Substitutions in a nanobody against a DUF4242 domain-containing protein

Target, the DUF4242 domain-containing protein from a Chloroflexota bacterium: MPMFLDHHKIVPPPAMVEESRKAIKAGAKSPQGVKGVNGFYSSTESWCLTEAPNAKAVHDYHDAMGIKMGPGDVTEVKSIV

Starting nanobody, numbered sequentially along the chain: QVQLVESGGGLVQPGGSLRLSCAASGSIFSKSIMGWYRQAPGKQRELVAHILPTGRTNYADSVKGRFTISRDNAKNTVYLQMNSLKPEDTAVYYCNEIDAEYAPFSIFGGDAFGSWGQGTQVTVSS

The two are predicted to dock like this:
Amino acid sequence: MPMFLDHHKIVPPPAMVEESRKAIKAGAKSPQGVKGVNGFYSSTESWCLTEAPNAKAVHDYHDAMGIKMGPGDVTEVKSIV
Amino acid sequence: QVQLVESGGGLVQPGGSLRLSCAASGSIFSKSIMGWYRQAPGKQRELVAHILPTGRTNYADSVKGRFTISRDNAKNTVYLQMNSLKPEDTAVYYCNEIDAEYAPFSIFGGDAFGSWGQGTQVTVSS
Repeated sequence: MPMFLDHHKIVPPPAMVEESRKAIKAGAKSPQGVKGVNGFYSSTESWCLTEAPNAKAVHDYHDAMGIKMGPGDVTEVKSIV
Repeated sequence: QVQLVESGGGLVQPGGSLRLSCAASGSIFSKSIMGWYRQAPGKQRELVAHILPTGRTNYADSVKGRFTISRDNAKNTVYLQMNSLKPEDTAVYYCNEIDAEYAPFSIFGGDAFGSWGQGTQVTVSS
């Protein structure tokens, strides 16, 4: 299944990092079929790595949540590991 | 700490109507994405409807035209008006709250993301 990297200019608080870790380990999947694989964050930004059937599913998820995604904010990727 | 309490579930005949309510406390409700999900026995929990802080709504295809989500920020309450109910609408209905600022992280989401109510049973049976 294809993987996608989403970029956001926000940083998750510690409690949300822990909840995300639990959901990733549980294999949680959104209604659009988007499954979180991992997340990365710096002091100012964050990135979400997901599996989804296609890029449209990822965009539909963000649109449903009211998240504005710019050009290039969702990129299909392959993982070295 | 956000707390969500659903009400309004019950037993109803096909074609009937119910109105679900979800009272929220401990959140900045006007900045929250409020949602209704449902889970039938042996099925995964599925989105029914969301309502954004802007008032924009989004519905699952299976309920479009029959269900209406609305919010009353003065009462910190979200509603789901369910009309033309069908046996396949039988499920436990859950209220969900997400801080819109952190909405991107709900993509990891599942049962652990955001705040969830305890659920209210809706049974549609002749």

Every structure and effect described here is computed, not measured.

Step 1. Is F105D, in the binder's CDR3 loop, predicted to weaken or strengthen binding to the target? Result: It weakens it greatly. The binder's F105 rests against target residues I10, V11, P12, M16 and S46, a mostly nonpolar patch. With aspartate there, the complex has no reliable predicted arrangement. The likely cause is that a short, charged side chain covers little of this patch and is costly to remove from water. The starting design remains the parent sequence, the best so far and the basis for the next step.

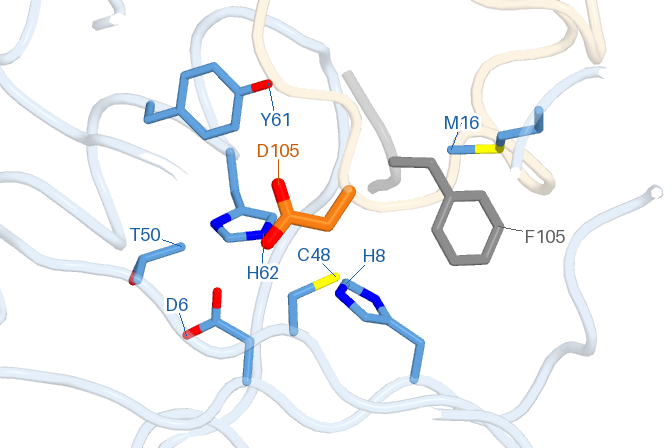
F105D near target residues H8, M16, C48 and Y61, with the old side chain in gray, the new one in orange and the target's residues in blue. Dashes in these pictures mark polar contacts in a single prediction; the description keeps to bonds found in a majority of the models.

Step 2. How is the predicted thermodynamic favourability of binding affected by A103I? Result: It goes down sharply. The binder's A103, also in CDR3, lies against the target's M65 and I67. Isoleucine would seem to suit such greasy neighbours, yet the variant cannot be placed on the target with confidence. The space may fit a methyl group and leave no room for a branched side chain. A103 stays.

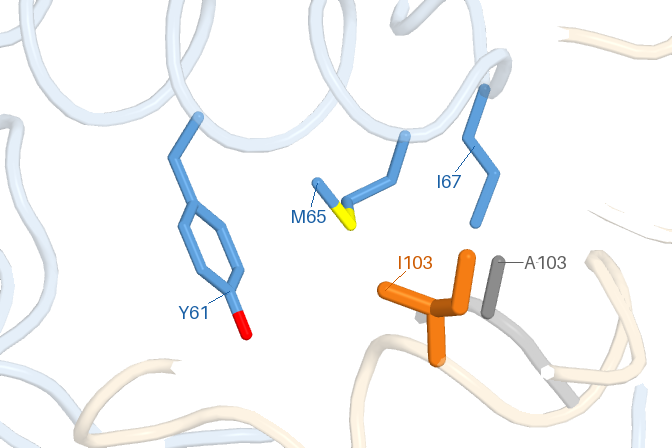
A103I beside target residues Y61, M65 and I67.

Step 3. Would the F108L variant be expected to hurt the binder's grip on the target? Result: No, it would improve it. In CDR3, F108 touches the target's helical S20 and I24 and its strand residues G36, N38 and C48. Leucine keeps all of these except G36, and the backbone of the binder's G114 gains a hydrogen bond to the target's E19. A smaller hydrophobic side chain may let the loop settle more comfortably between helix and sheet. F108L joins the parent sequence.

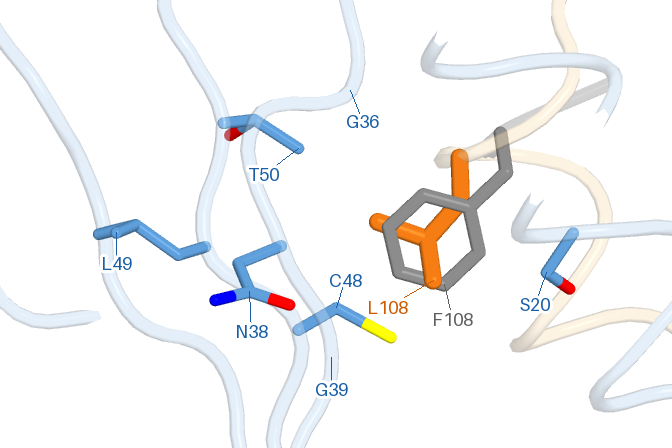
F108L among target residues S20, G36, N38 and C48.

Step 4. Is predicted binding increased, decreased or unchanged by S106G? Result: Increased. The binder's S106, in CDR3, forms a hydrogen bond with the target's Y61, whereas glycine only grazes that residue. Losing a hydrogen bond does not explain a gain. Glycine may relieve crowding or allow a backbone shape that serves the neighbouring residues better. S106G is carried forward.

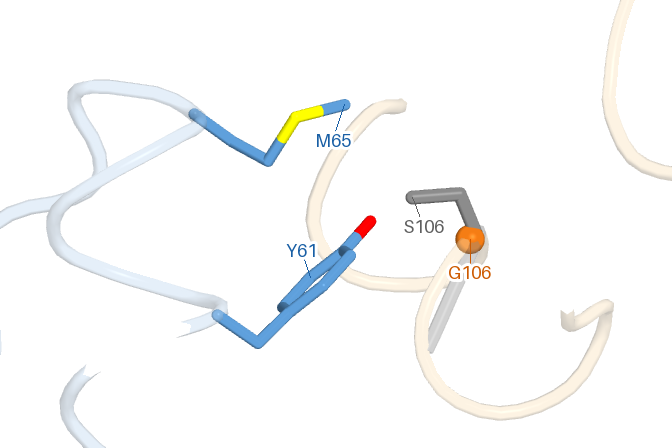
S106G beside target residues Y61 and M65.

Step 5. Does D111E reduce the binder's predicted affinity for the target? Result: No, affinity seems steady. The binder's D111, in CDR3, makes a backbone-to-backbone hydrogen bond with K29 in a target loop. Glutamate keeps the charge but only brushes the target's K29 and P31. The binder also loses the contacts of L108 with target I24 and of F113 and G114 with target E19. These losses have no clear net effect, which suggests that they are dispensable. The parent sequence keeps D111.

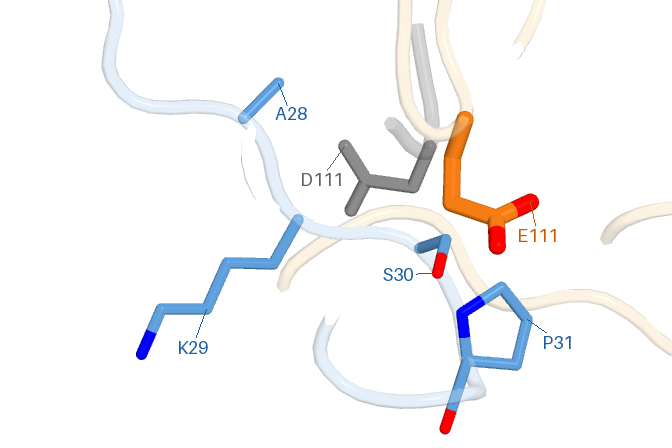
D111E next to target residues K29, S30 and P31.

Step 6. Is the G109P variant predicted to bind better or worse than the parent sequence? Result: Far worse. G109, in the binder's CDR3, makes only slight contact with the target's A23 and A28, and the proline variant yields no dependable model of the complex. Proline restricts the backbone and removes its amide hydrogen, so it probably disrupts the shape of the loop. The substitution is dropped.

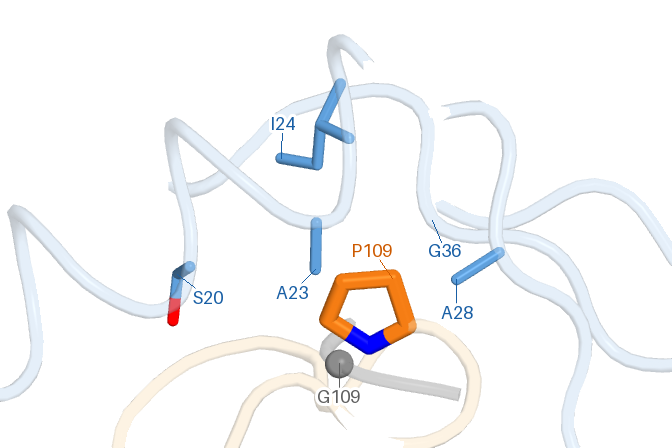
G109P, with the variant laid onto the parent's pose, near target residues S20, A23, I24 and A28.

Step 7. Does L108D weaken or strengthen modelled binding? Result: It weakens it severely. The binder's L108 sits against the target's S20, I24, N38 and C48, and with aspartate in its place no trustworthy binding mode emerges. Aspartate is branched much like leucine, but this partly nonpolar site probably cannot compensate for burying its charge. L108 is retained.

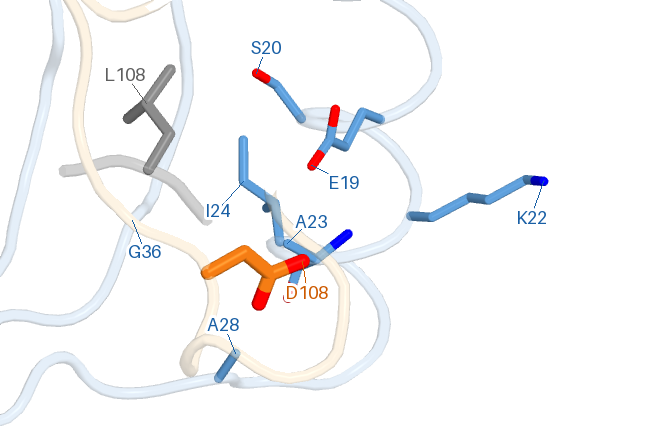
L108D, with the variant laid onto the parent's pose, near target residues S20, A23, I24 and G36.

Step 8. What does G109V do to the computed favourability of binding? Result: It goes up. Where glycine hardly reaches the target's A23 and A28, valine lies against E19, S20 and A23 on the target helix. The binder's H50, in CDR2, now touches target A64 and hydrogen bonds to its backbone, and the backbone of binder G106 bonds to target Y61. The binder's F113 and G114 lose their contacts with target E19. Valine plausibly adds useful surface without constraining the backbone as proline does. G109V enters the parent sequence.

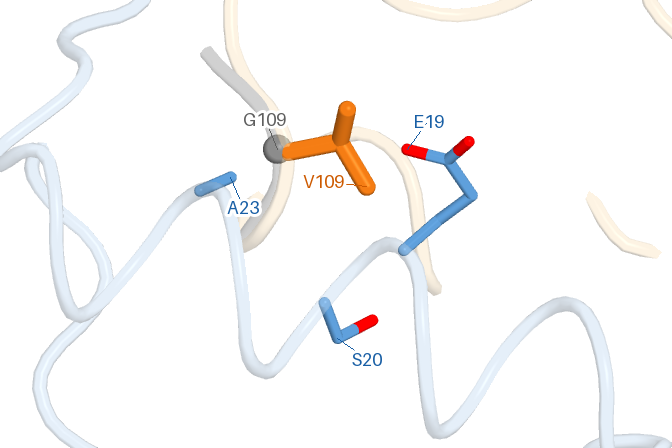
G109V against target residues E19, S20 and A23.

Step 9. Would G106N be expected to hurt the binder's hold on the target? Result: Yes, it would weaken binding a great deal. The binder's G106 has a backbone hydrogen bond to the target's Y61. Asparagine keeps it and adds another to the same residue, so the contacts do not account for the drop. Since glycine outperforms both serine and asparagine, compactness or backbone freedom appears to matter more here than side-chain hydrogen bonding. G106 stays.

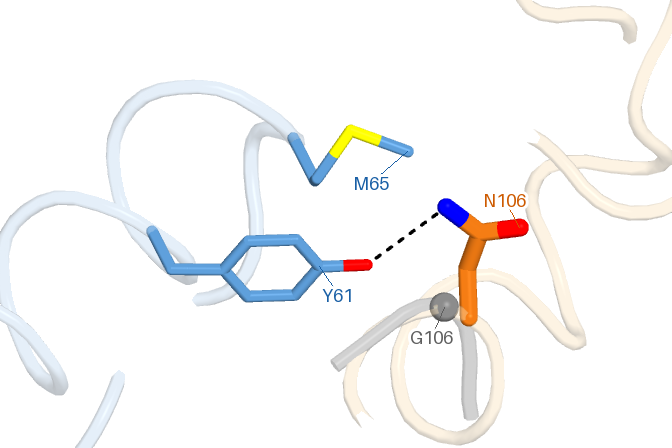
G106N beside target residues Y61 and M65.

Step 10. Is the predicted effect of D111Q on binding an increase, a decrease or no change? Result: Essentially no change. In the current parent sequence, D111 leans on the target's P31. Glutamine touches target S30 and P31 and forms a backbone-to-backbone hydrogen bond with target K29. Aspartate, glutamate and glutamine all perform similarly, so neither the negative charge nor the exact length seems important. D111 remains.

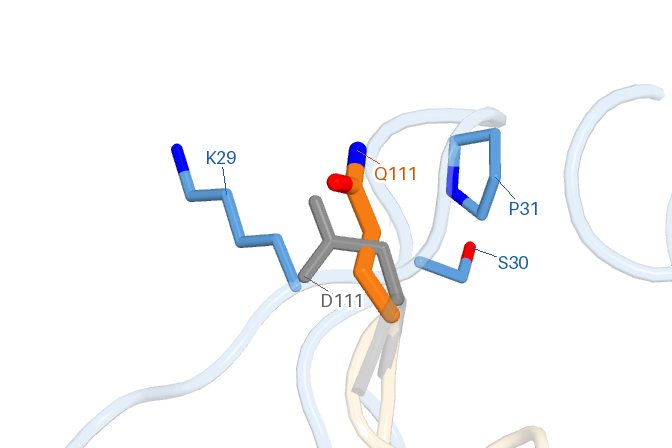
D111Q next to target residues K29, S30 and P31.

Step 11. Does I107K lower the binder's predicted affinity? Result: No, affinity seems to increase. I107, in CDR3, contacts the target's V34, C48, T50, V58 and Y61, with a backbone hydrogen bond to Y61. Lysine gives up V58 and that bond but keeps the other packing. It adds a salt bridge to target D6, packing and a hydrogen bond with target H62, and a backbone-to-backbone hydrogen bond with target G36. Nearby, binder F105 gains target C48, while binder L108 loses target S20 and binder V109 loses target A23. Lysine probably suits this pocket because its hydrocarbon stem lines the walls while its charged tip finds polar partners. I107K is carried forward.

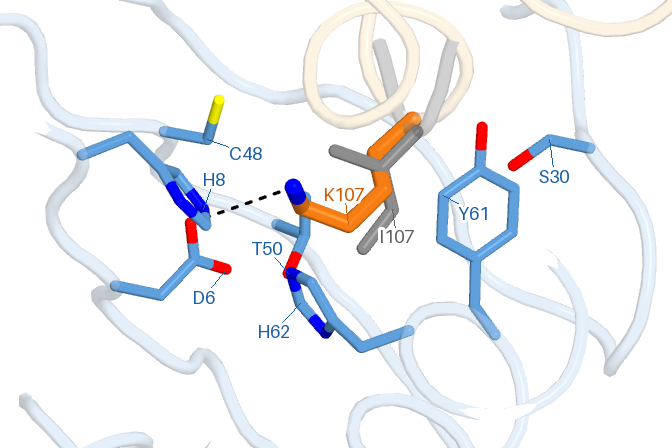
I107K among target residues D6, C48, T50, Y61 and H62.

Step 12. Should the P104R variant bind better or worse than the parent sequence, according to the prediction? Result: Much worse. The binder's P104, in CDR3, nestles against the target's H8, I10 and I67. Arginine finds no lasting contact, and the binder shifts on the target. In CDR2, H50 no longer rests on target A64, and R56 loses its packing and salt bridge with target D63. A long, charged side chain seems unable to replace the compact ring, which may also hold the loop in shape. P104 stays.

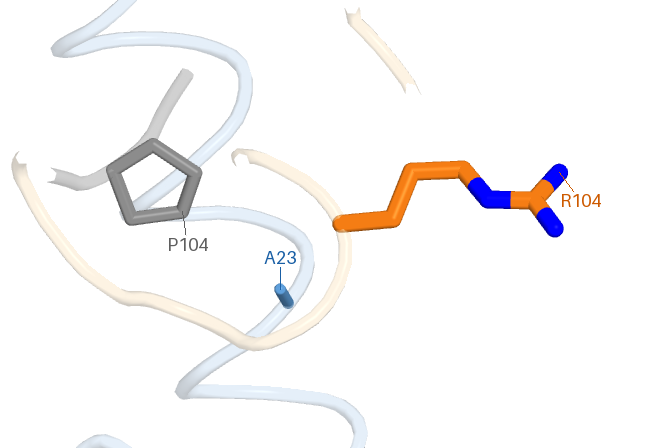
P104R, with the old binder laid onto the new pose, shown with target residue A23.

Step 13. Is F105M predicted to weaken or strengthen binding? Result: It weakens it. The binder's F105 now spans target residues I10, V11, P12, M16, S46 and C48. Methionine reaches only I10, P12 and M16. Unlike aspartate, it preserves the nonpolar character, but its slender, flexible chain apparently fills the site less well than an aromatic ring. The parent sequence keeps F105.

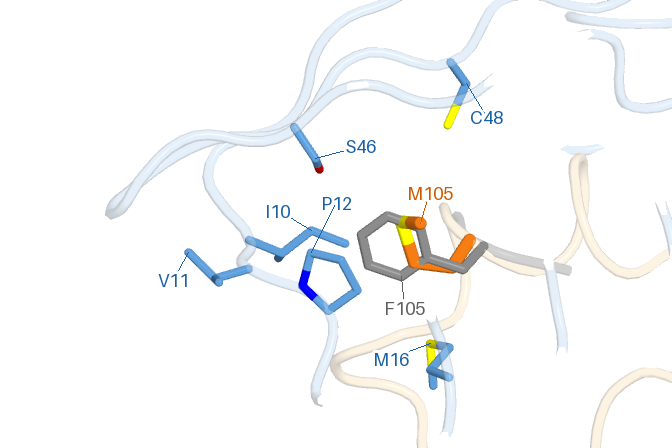
F105M among target residues I10, V11, P12, M16, S46 and C48.

Step 14. How is the modelled favourability of binding affected by G110L? Result: It goes down. G110, in the binder's CDR3, skims the target loop at A28, K29 and S30. Leucine presses against these residues, and binder A112 gains contact with target E19. However, the binder's K107 loses its packing on target V34 and its backbone hydrogen bond with target G36. The added bulk may pull the loop away from more valuable interactions. G110 is retained.

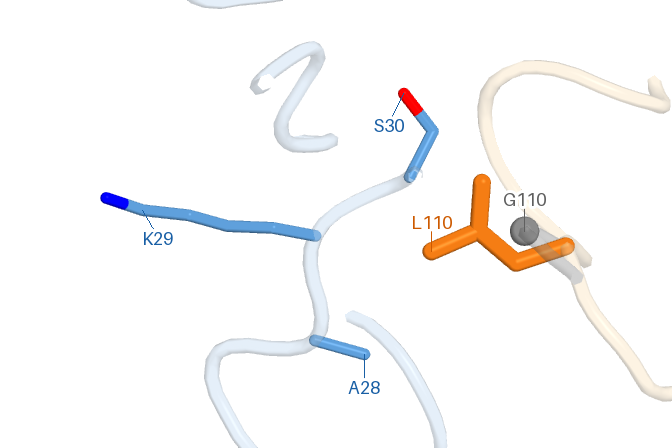
G110L beside target residues A28, K29 and S30.

Step 15. Would F113I be expected to loosen the binder's grip? Result: Yes, it would weaken binding. The binder's F113, late in CDR3, rests on the target's M16, while isoleucine only just reaches M16 and Y61 of the target. Aromatic rings pair well with methionine, and the shorter, branched side chain probably cannot reproduce that contact. F113 stays.

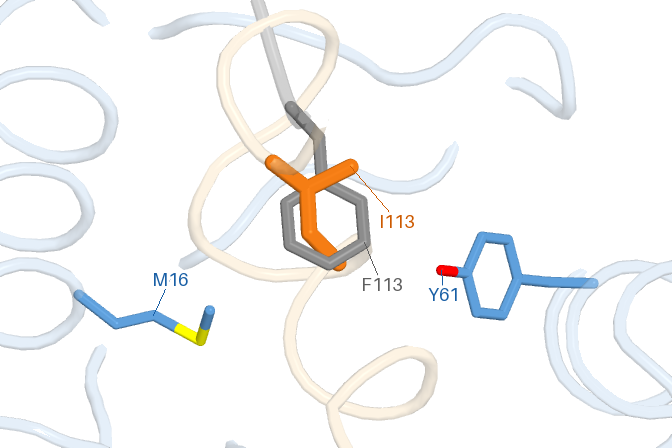
F113I near target residues M16 and Y61.

Step 16. Does P104F leave predicted binding increased, decreased or unchanged? Result: Decreased, by a wide margin. Proline's fit against the target's H8, I10 and I67 gives way to a complex that cannot be modelled with confidence. Both arginine and phenylalanine do badly here, so charge alone is an unlikely explanation. The position seems to need proline's small size, its fixed backbone or both. The substitution is not kept.

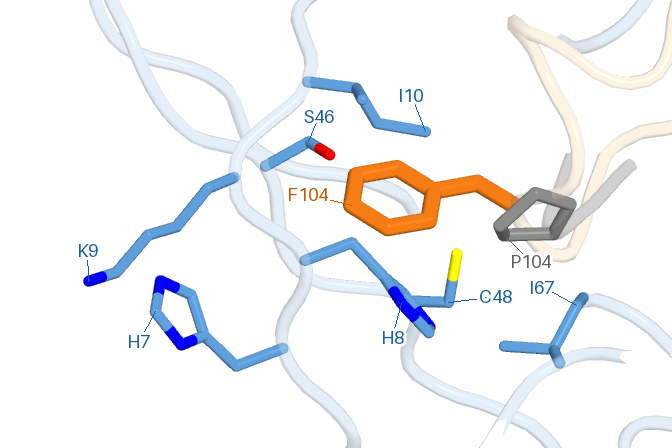
P104F, with the variant laid onto the parent's pose, near target residues H8, I10 and I67.

Step 17. Does L108F reduce the binder's computed affinity for the target? Result: Yes, affinity seems to fall steeply. In this parent sequence, L108 packs only against the target's C48. Restoring phenylalanine brings back contacts with target S20, I24, G36 and N38 as well. Yet the binder's K107 trades its backbone hydrogen bond with target G36 for one with target Y61. The larger ring may push its neighbour out of its preferred position, in line with the preference for leucine in step 3. L108 stays.

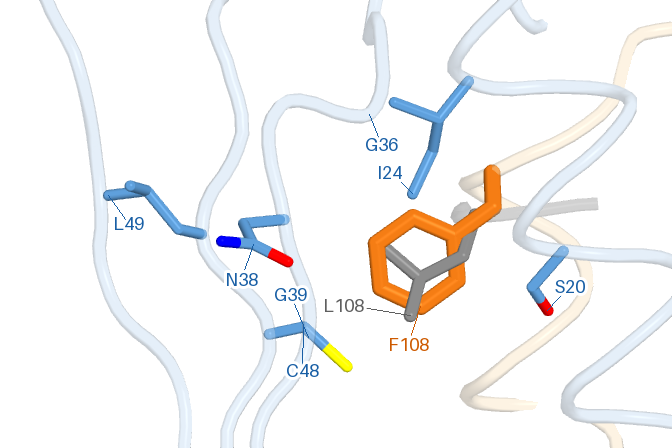
L108F among target residues S20, I24, G36, N38 and C48.

The best design overall is the parent sequence made in step 11, carrying S106G+I107K+F108L+G109V. It has a confidently modelled interface and is predicted to bind far better than the starting design.

Final sequence: QVQLVESGGGLVQPGGSLRLSCAASGSIFSKSIMGWYRQAPGKQRELVAHILPTGRTNYADSVKGRFTISRDNAKNTVYLQMNSLKPEDTAVYYCNEIDAEYAPFGKLVGDAFGSWGQGTQVTVSS

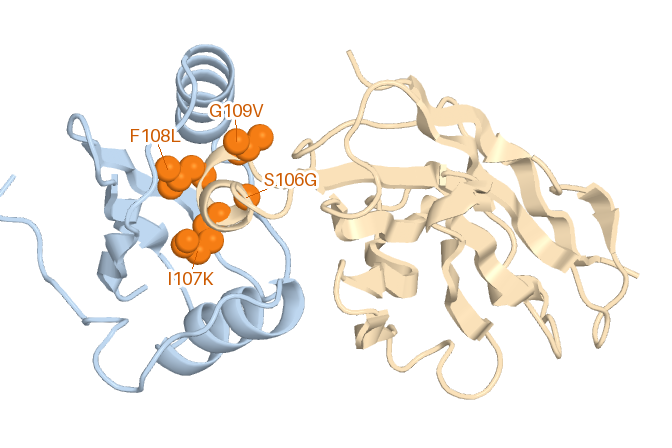
The whole final complex, with the target in pale blue, the binder in pale orange and the side chains that differ from the start as orange spheres.

Against this target, the predictions favour an interface carried mainly by CDR3. The binder's I33, H50, L52, R56 and N58 add support around target D63, A64 and M65, though these positions are untested. At the start of the CDR3 contact surface, the preferred residues are a small alanine at binder position 103, beside target M65 and I67, and proline at 104, against target H8, I10 and I67. Phenylalanine is favoured at binder position 105, on the patch running from target I10 to M16, and at 113, on target M16.

In the middle of the binder's loop, the predictions favour glycine at 106 and lysine at 107, where it can reach target D6 and H62. They prefer a medium-sized hydrophobic leucine at 108, on target C48, valine at 109, against the target helix, and glycine at 110. Binder position 111 tolerates each polar side chain tried. The changes to avoid are aspartate at 105 or 108, proline at 109, smaller hydrophobic replacements at 105 or 113, and extra bulk at 103, 104, 106, 108 or 110. At 106, 108 and 110, larger side chains add contacts yet lower predicted binding, so the fit of the whole loop appears to matter more than how much any one residue touches.